# Mutating a nanobody against 7,8-dihydroneopterin aldolase

The target, 7,8-dihydroneopterin aldolase from a Verrucomicrobiales bacterium: MEPAYKYIMMNDRIVIREMEIQCSIGVPEEERAEPQALRVTIEMDVDTAPSAKTDSIEQTVDYFLVYQRVHALSAARPRKLIETLAEEISQMVLGEFQVKTVSVQIDKFILPNTRAVSVEIQRRQN

The starting nanobody: EVQLVESGGGLVQAGGSLRLSCVASGITITNEIMAWYRQPPGNERDWVATIFLKATEYADSVKGRFTVSRDNAKNTLYLQMNSLEPEDTATYYCWDVYAKIWGQGTLVTVSS

In silico complex, binder last:
């Protein structure tokens, strides 16, 4: 439980950092009328040792396919809340990519003199 | 000049099938995020399906019945519509999401 547990708790991650997407999003209907830019960061806990040893994509998360799925999902139907999109992205990653823990951050650039409004969520299998 | 031109619409009986085409010119759609929308008579445009490279997404109302695809050699987006229902009656539009370009639409009428 002591030192070995400490090293086991340190998980490798694959990160897609600050992906720019377009999404029809916002509570007021006029805000949703046209897509607006959002910024998405996805952190996926995955053991990278097997794929690094074999140099094989089948043993890791195909981050290019994740990127494609996020863009397709984000460009889909309108939504009111960035929390909804964050949840959808997390469930897609967990359900389709054999990832046990995913973290999703979405930045929205709607408030004056404010860098961003963000939602940050973490979800696990089960 | 960038244009998207839809075709393949028409009158079909419920349970039938149609394949819609969207031919692009002035832009190569291979790496574009492309979508199908539809506008039922007297209603707003509703999202139907989206494709980006290998990734696809579908509205719940059409999952399992509609398939979006593209032929990169023909620079053409397709929507295969099976098991059509009267509620699928609409003008169907293709849409390049990031270029923000609509096609002119093609009318699909599904009779009961």
């Amino acid at each position: 439980m002591e030192p070995a547990y400490k090293y086991i708790m340190m998980n490798d991650r694959i990160v897609i950092r600050e992906m720019e997407i377009q999404c029809s999003i916002g509570v007021p209907e006029e805000e949703r009328a046209e897509p607006q830019a959002l910024r998405v960061t996805i952190e996926m806990d995955v053991d990278t040792a097997p794929s690094a040893k074999t140099d094989s994509i089948e043993q890791t998360v195909d981050y290019f396919l994740v990127y494609q799925r996020v863009h397709a999902l984000s460009a889909a139907r309108p939504r009111k809340l960035i929390e909804t999109l964050a949840e959808e992205i997390s469930q897609m990653v967990l359900g389709e990519f054999q990832v046990k823990t995913v973290s999703v951050q979405i930045d929205k650039f709607i408030l004056p003199n404010t860098r961003a409004v963000s939602v940050e969520i973490q979800r696990r299998q089960n | 000049e960038v244009q998207l031109v839809e075709s393949g619409g028409g009158l079909v009986q419920a349970g039938g099938s149609l394949r819609l085409s969207c031919v692009a010119s002035g832009i190569t759609i291979t790496n574009e995020i492309m979508a199908w929308y539809r506008q039922p008579p007297g209603n707003e445009r509703d999202w139907v399906a989206t494709i980006f490279l290998k990734a696809t997404e579908y509205a719940d109302s059409v999952k399992g019945r509609f398939t979006v695809s593209r032929d990169n050699a023909k620079n053409t987006l397709y929507l295969q519509m099976n098991s059509l229902e009267p509620e699928d009656t609409a003008t169907y539009y293709c849409w390049d999401v990031y270029a923000k370009i609509w096609g002119q639409g093609t009318l699909v009428t599904v009779s009961s």

The site is mainly a target helix, where Phe64, Tyr67, Gln68, Arg69 and His71 lead into a nonpolar patch of Ala72, Leu73, Ala75 and Ala76. Nearby are the target's Gln22, on a strand, and Glu34, Pro35 and Arg77, in loops.

Numbering is sequential along each chain and follows no antibody scheme. All structures and changes in binding here are computed predictions, not measurements. Each step mutates the baseline, the best design so far.

## L53S + V97I

Q: What happens with a small polar residue in CDR2 and a larger hydrophobe in CDR3?

A: The modelled interface deteriorates sharply. In the baseline, binder Leu53 rests against target Phe64 and Gln68, and binder Val97 against target Ala75. Serine may give up nonpolar contact, or isoleucine may crowd, but the variant cannot be placed reliably. The starting design stays.

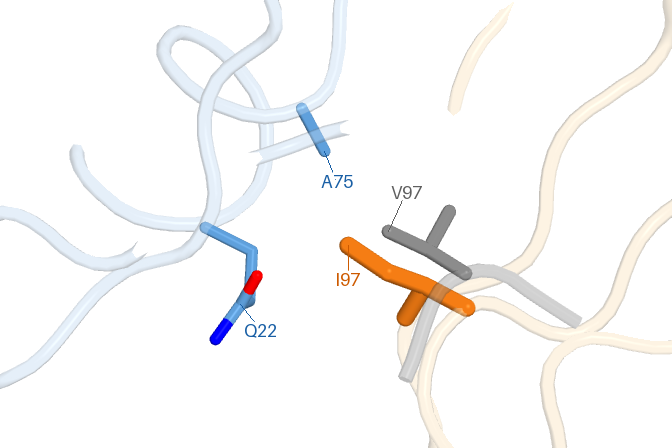
V97I overlaid on the baseline pose, with the old side chain gray, the new one orange, and target Gln22 and Ala75 blue. Here and below, any dashes link polar atoms that lie close in one sampled model; only those that persist from model to model count as bonds in the text.

## F52K + L53M

Q: Can two flexible side chains serve in CDR2?

A: This pair ranks far lower. Binder Phe52 lies against target Tyr67, Gln68 and His71, where lysine would trade an aromatic face for a charge. With no dependable pose, methionine's share of the loss is unknown.

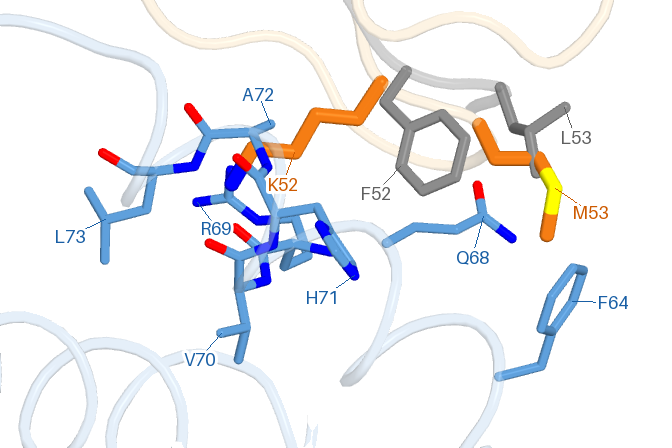
F52K + L53M overlaid on the baseline pose, near target Phe64, Gln68 and His71.

## L53V + T56I

Q: How does CDR2 take to two beta-branched hydrophobes?

A: They are predicted to impair binding severely. Valine may fall short of target Phe64, and isoleucine may disturb the backbone hydrogen bond between binder Thr56 and target Arg69. The variant's placement is too uncertain to tell.

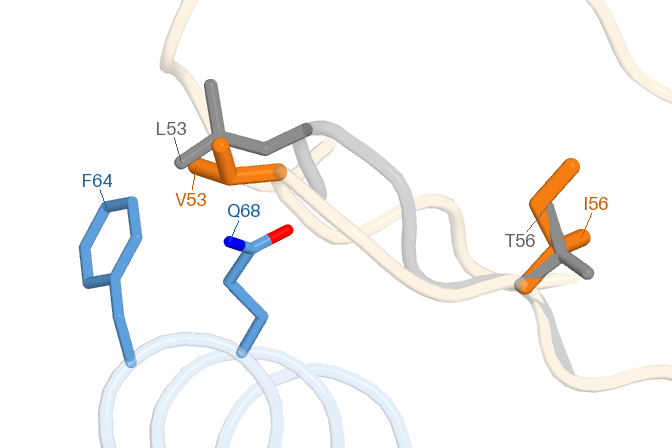
L53V + T56I overlaid on the baseline pose, with target Phe64 and Gln68.

## F52Q + K100Y

Q: What if CDR2 loses a ring and CDR3 gains one?

A: The variant is inferior by the score, and its pose is unresolved. Binder Lys100 only grazes target Pro35, so removing the binder's Phe52 ring from target Tyr67 and His71 seems the likelier cost.

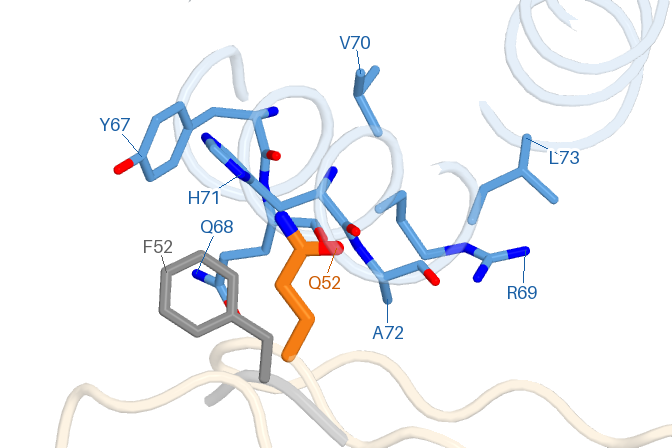
F52Q overlaid on the baseline pose, near target Tyr67, Gln68 and His71.

## T56K + Y98K

Q: What does a lysine in each of CDR2 and CDR3 do?

A: The modelled interface improves, and both mutations enter the baseline. Binder Tyr98 had packed against target Gln22 and His71, hydrogen bonding to His71 and the Gln22 backbone, whereas Lys98 merely brushes target Glu20. Binder Lys56 loses threonine's backbone hydrogen bond to target Arg69, keeping only faint contact.

The gains appear elsewhere: binder Val97 now meets target Pro35, and binder Lys100 meets target Glu34. Perhaps CDR3 settles closer to that loop without the tyrosine, though neither mutation can be credited alone.

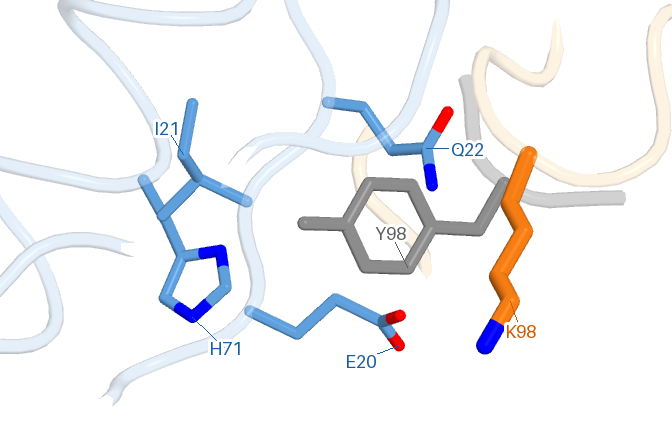
Y98K with target Glu20, Ile21, Gln22 and His71.

## F52L + L53Y

Q: Can the aromatic and aliphatic residues of CDR2 trade places?

A: The swap is predicted to be strongly deleterious, and no trustworthy pose emerges. Leucine may cover target Tyr67 and His71 less well than binder Phe52, while tyrosine may be too bulky beside target Phe64.

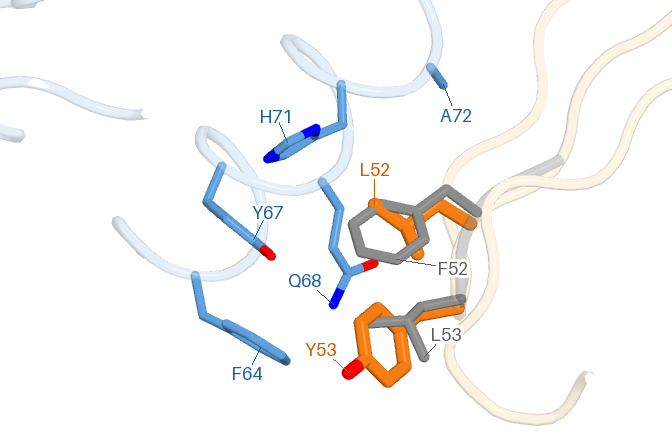
F52L + L53Y near target Phe64, Tyr67, Gln68 and His71.

## K56R + E57D

Q: What if two CDR2 residues keep their charges but change shape?

A: The design ranks lower. Binder Arg56, like lysine, hardly reaches target Arg69. Binder Glu57 forms a salt bridge with that arginine while lying across target Ala72, Leu73 and Ala76. The shorter Asp57 pairs with target Arg77 instead and loses the packing, suggesting that length matters alongside charge.

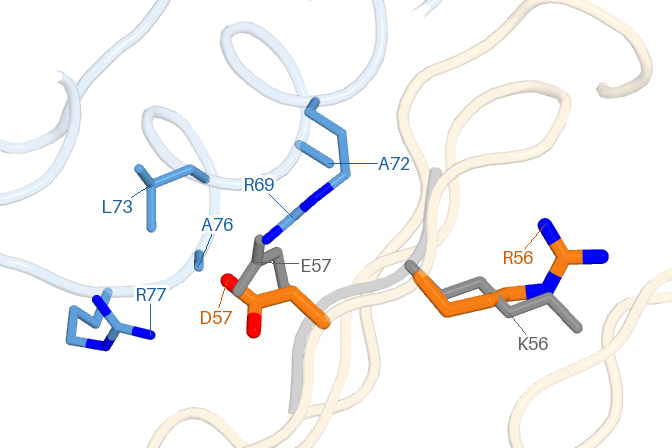
K56R + E57D with target Arg69, Ala72, Leu73, Ala76 and Arg77.

## F52Q + K100I

Q: How does glutamine at binder position 52 fare with isoleucine in CDR3?

A: Predicted binding is greatly impaired, with no settled pose. Binder Lys100 now contacts target Pro35 and forms a salt bridge with target Glu34. Isoleucine cannot pair with that charge, which may compound the loss of the binder's Phe52 ring.

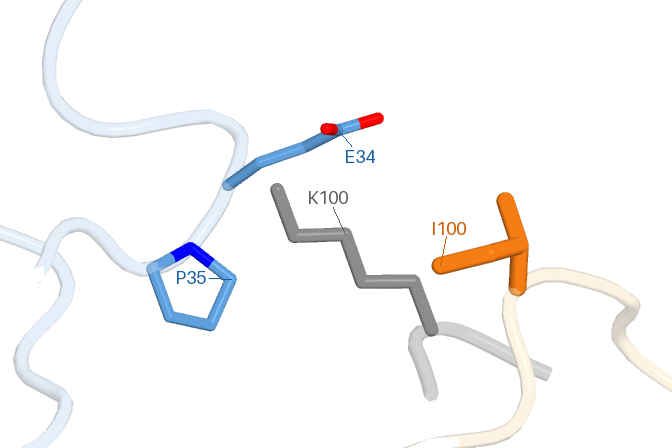
K100I overlaid on the baseline pose, with target Glu34 and Pro35.

## I33V + E57P

Q: What follows from trimming a CDR1 side chain and putting proline in CDR2?

A: The modelled interface deteriorates badly, leaving the new contacts unknown. Binder Ile33 leans on target His71, and valine is only one carbon smaller. Proline looks more disruptive, removing the charge that pairs with target Arg69 and constraining the backbone.

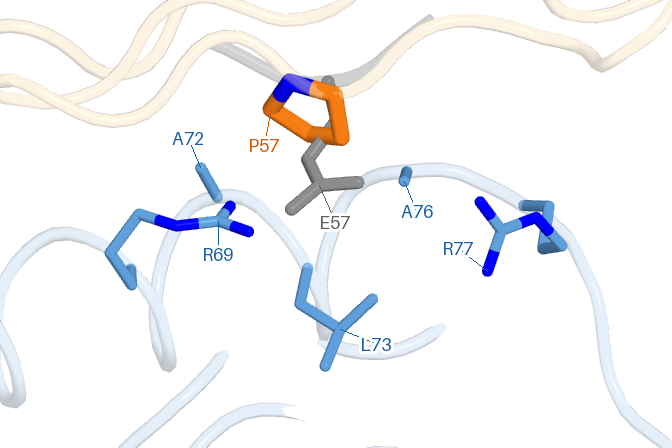
E57P overlaid on the baseline pose, near target Arg69, Leu73 and Arg77.

## I33N + E57S

Q: And with small polar residues at those two positions?

A: The result is far inferior by the score, without a reliable pose. Serine cannot reproduce binder Glu57's salt bridge or its reach along the helix, and asparagine may suit target His71 less than a hydrophobe does.

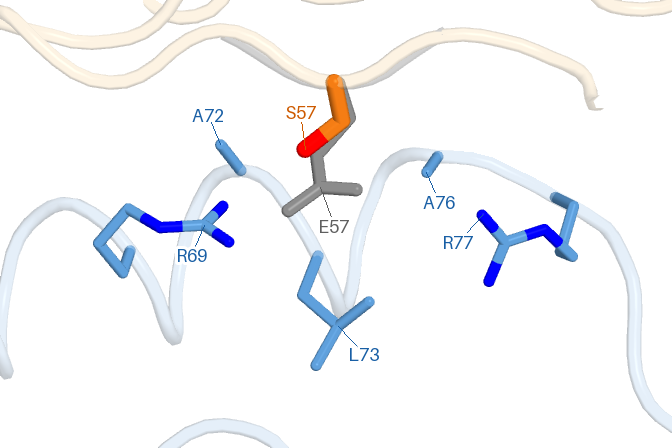
E57S overlaid on the baseline pose, near target Arg69, Ala72 and Leu73.

## I33Y + K100S

Q: What about a ring in CDR1 and a short side chain in CDR3?

A: This variant ranks far lower and cannot be positioned with confidence. Tyrosine may crowd target His71, where binder Ile33 fits, and serine would forfeit binder Lys100's salt bridge to target Glu34.

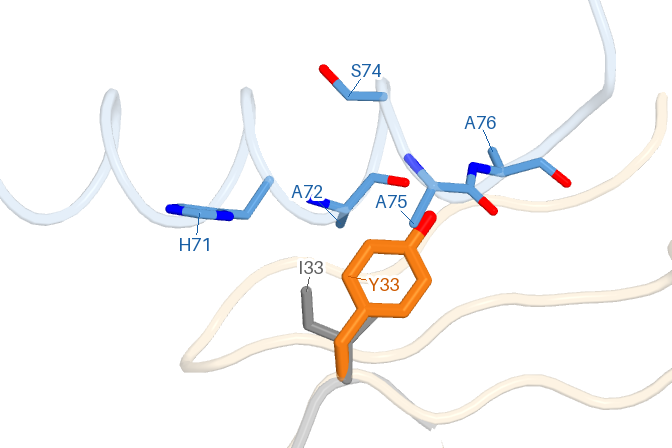
I33Y overlaid on the baseline pose, near target His71, Ala72 and Ala75.

## L53N + V97G

Q: Can asparagine and glycine stand in for two hydrophobes?

A: They are predicted to be highly deleterious. No clear pose results, but glycine has no side chain to replace binder Val97 against target Pro35 and Ala75, and asparagine offers target Phe64 little nonpolar surface.

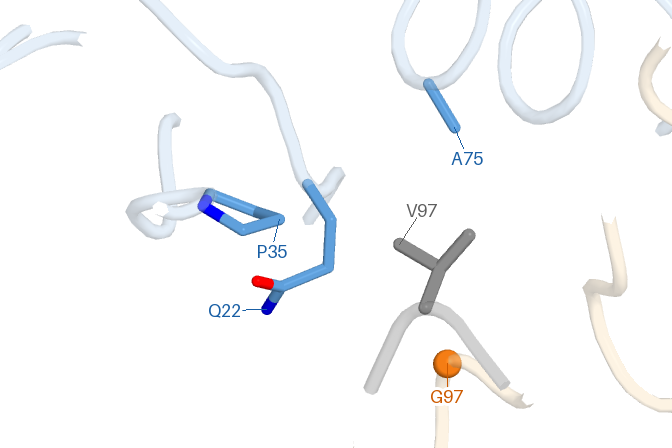
V97G overlaid on the baseline pose, with target Gln22, Pro35 and Ala75.

## I33L + L53R

Q: How do an isomer in CDR1 and an arginine in CDR2 fare?

A: They rank far below the baseline, and their contacts are uncertain. Arginine would put a charge where binder Leu53 meets target Phe64. Leucine's different branching may also fit poorly against target His71.

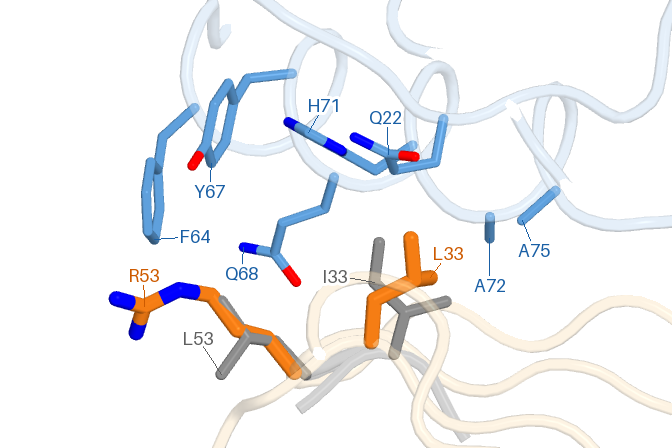
I33L + L53R near target Phe64, Gln68 and His71.

## K54T + K56S

Q: What if hydroxyl side chains replace two CDR2 lysines?

A: The change is predicted to be roughly neutral, so the baseline stays. Binder Thr54 keeps the backbone hydrogen bond to target Gln68 and adds another hydrogen bond to it. Binder Ser56 restores the backbone bond to target Arg69, and binder Glu44 is no longer near the like charge of target Glu29. These apparent gains do not explain the unchanged ranking.

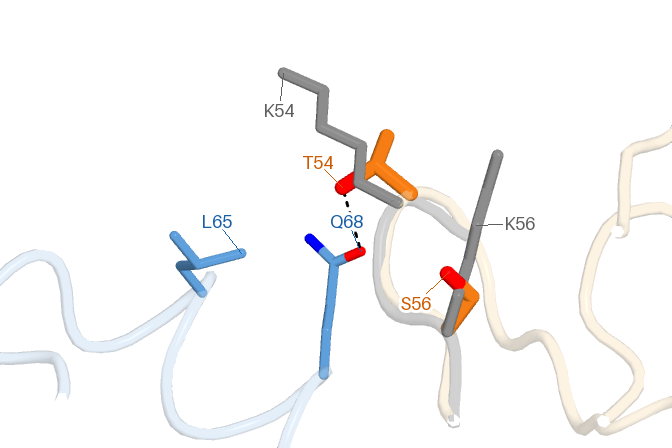
K54T + K56S with target Leu65 and Gln68.

## I33L + T50G

Q: What does leucine in CDR1 do alongside glycine in CDR2?

A: The pair is predicted to impair binding greatly, and gives no credible pose. Binder Thr50 only skims target Ala72, Ala75 and Ala76, but glycine could leave a gap or loosen the loop. Leucine beside target His71 is again a suspect.

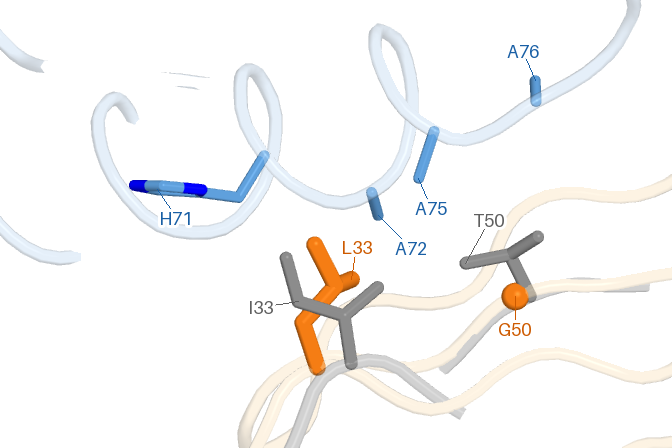
I33L + T50G with target His71, Ala72, Ala75 and Ala76.

## L53E + K56P

Q: How does CDR2 respond to an acid and a proline?

A: The modelled interface deteriorates steeply, and the pose is undetermined. Glutamate probably suits target Phe64 less than binder Leu53 does. Binder Lys56 has little contact with target Arg69 to lose, but proline could distort the loop.

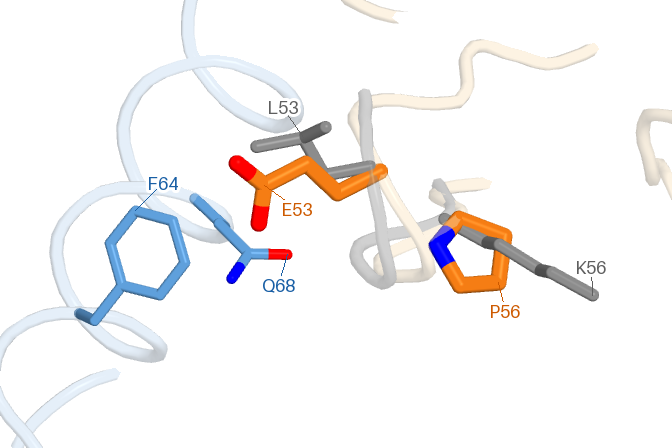
L53E + K56P overlaid on the baseline pose, with target Phe64 and Gln68.

## T50D + A55T

Q: What if two small CDR2 residues become more polar?

A: By the score, the variant is far inferior. Aspartate would bring charge toward the target's alanines, and threonine may not fit where binder Ala55 nestles against target Gln68 and Arg69. Without a firm pose, both ideas are conjecture.

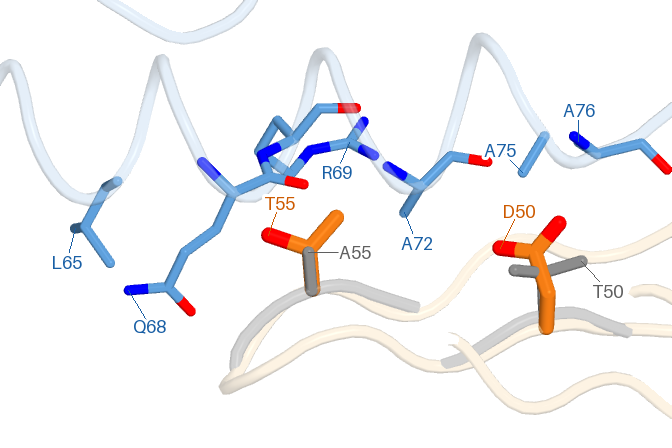
T50D + A55T overlaid on the baseline pose, near target Gln68, Arg69, Ala72 and Ala76.

## I33V + A99L

Q: What comes of a smaller hydrophobe in CDR1 and a larger one in CDR3?

A: The design ranks higher and becomes the baseline. Binder Val33 only lightly touches target His71 and Ala75, where isoleucine packed against His71. Neither alanine nor leucine at binder position 99 makes lasting contact, so the contacts do not explain the gain. Valine's acceptance here does point to proline as the problem in I33V + E57P.

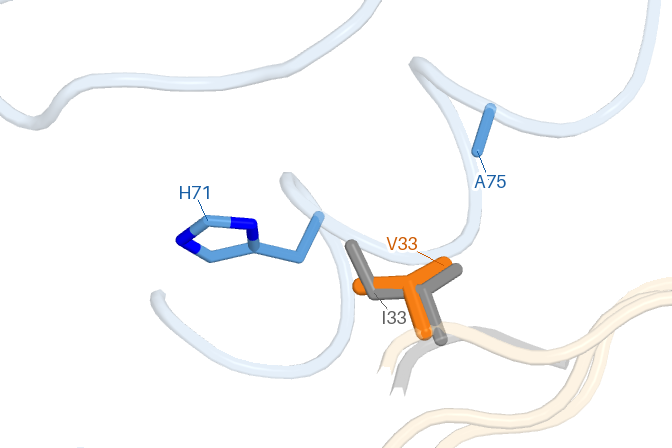
I33V with target His71 and Ala75.

## T50V + K54N

Q: What if CDR2 exchanges a hydroxyl for a methyl, and a charge for an amide?

A: The pair is predicted to be beneficial and is kept. In the baseline, binder Thr50 sits against target Ala72, while Val50 also covers target Ala75 and Ala76. Binder Asn54 retains the backbone hydrogen bond to target Gln68. A better nonpolar match is a plausible cause, though valine is not tested alone.

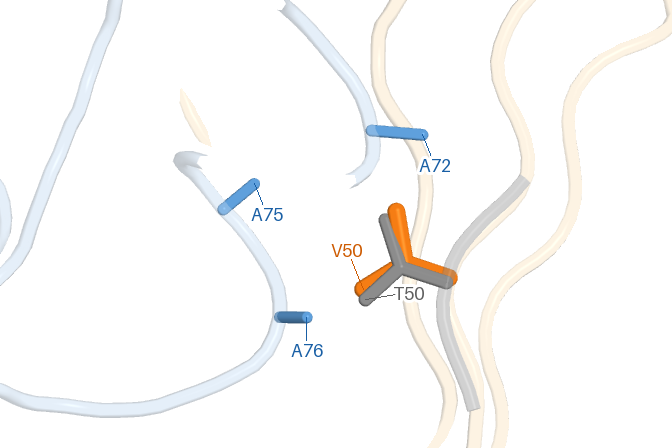
T50V with target Ala72, Ala75 and Ala76.

## I33V + T50V + K54N + T56K + Y98K + A99L

The best design overall: EVQLVESGGGLVQAGGSLRLSCVASGITITNEVMAWYRQPPGNERDWVAVIFLNAKEYADSVKGRFTVSRDNAKNTLYLQMNSLEPEDTATYYCWDVKLKIWGQGTLVTVSS

It ranks far higher than the start, and its predicted interface is moderately confident.

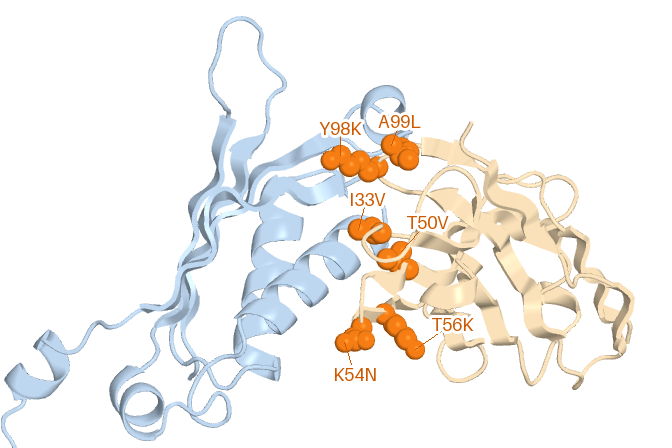
The final complex, with the target pale blue, the binder pale orange and the mutated side chains as orange spheres.

What does this target want? The predictions favor a CDR2 fitted closely to the helix. That means an aromatic binder Phe52 against target Tyr67 and His71, Leu53 against target Phe64, and a small Ala55 beside target Gln68. They also favor a long, acidic binder Glu57 reaching target Arg69, and a compact, nonpolar Val50 over the target's alanines. Binder positions 54 and 56 accept several polar side chains.

Around this core, the binder's framework Trp47 lies against target Ala76 and Arg77, while binder Trp95, Val97 and Lys100 gather at target Pro35. Binder position 33 accommodates valine or isoleucine, and position 98 need not be aromatic.

Because mutations come in pairs, individual effects remain inferences. Still, the predictions favor leaving binder Phe52, Leu53, Glu57, Val97 and Lys100 intact, avoiding proline in CDR2, and keeping charge away from the target's Phe64 and its alanine patch.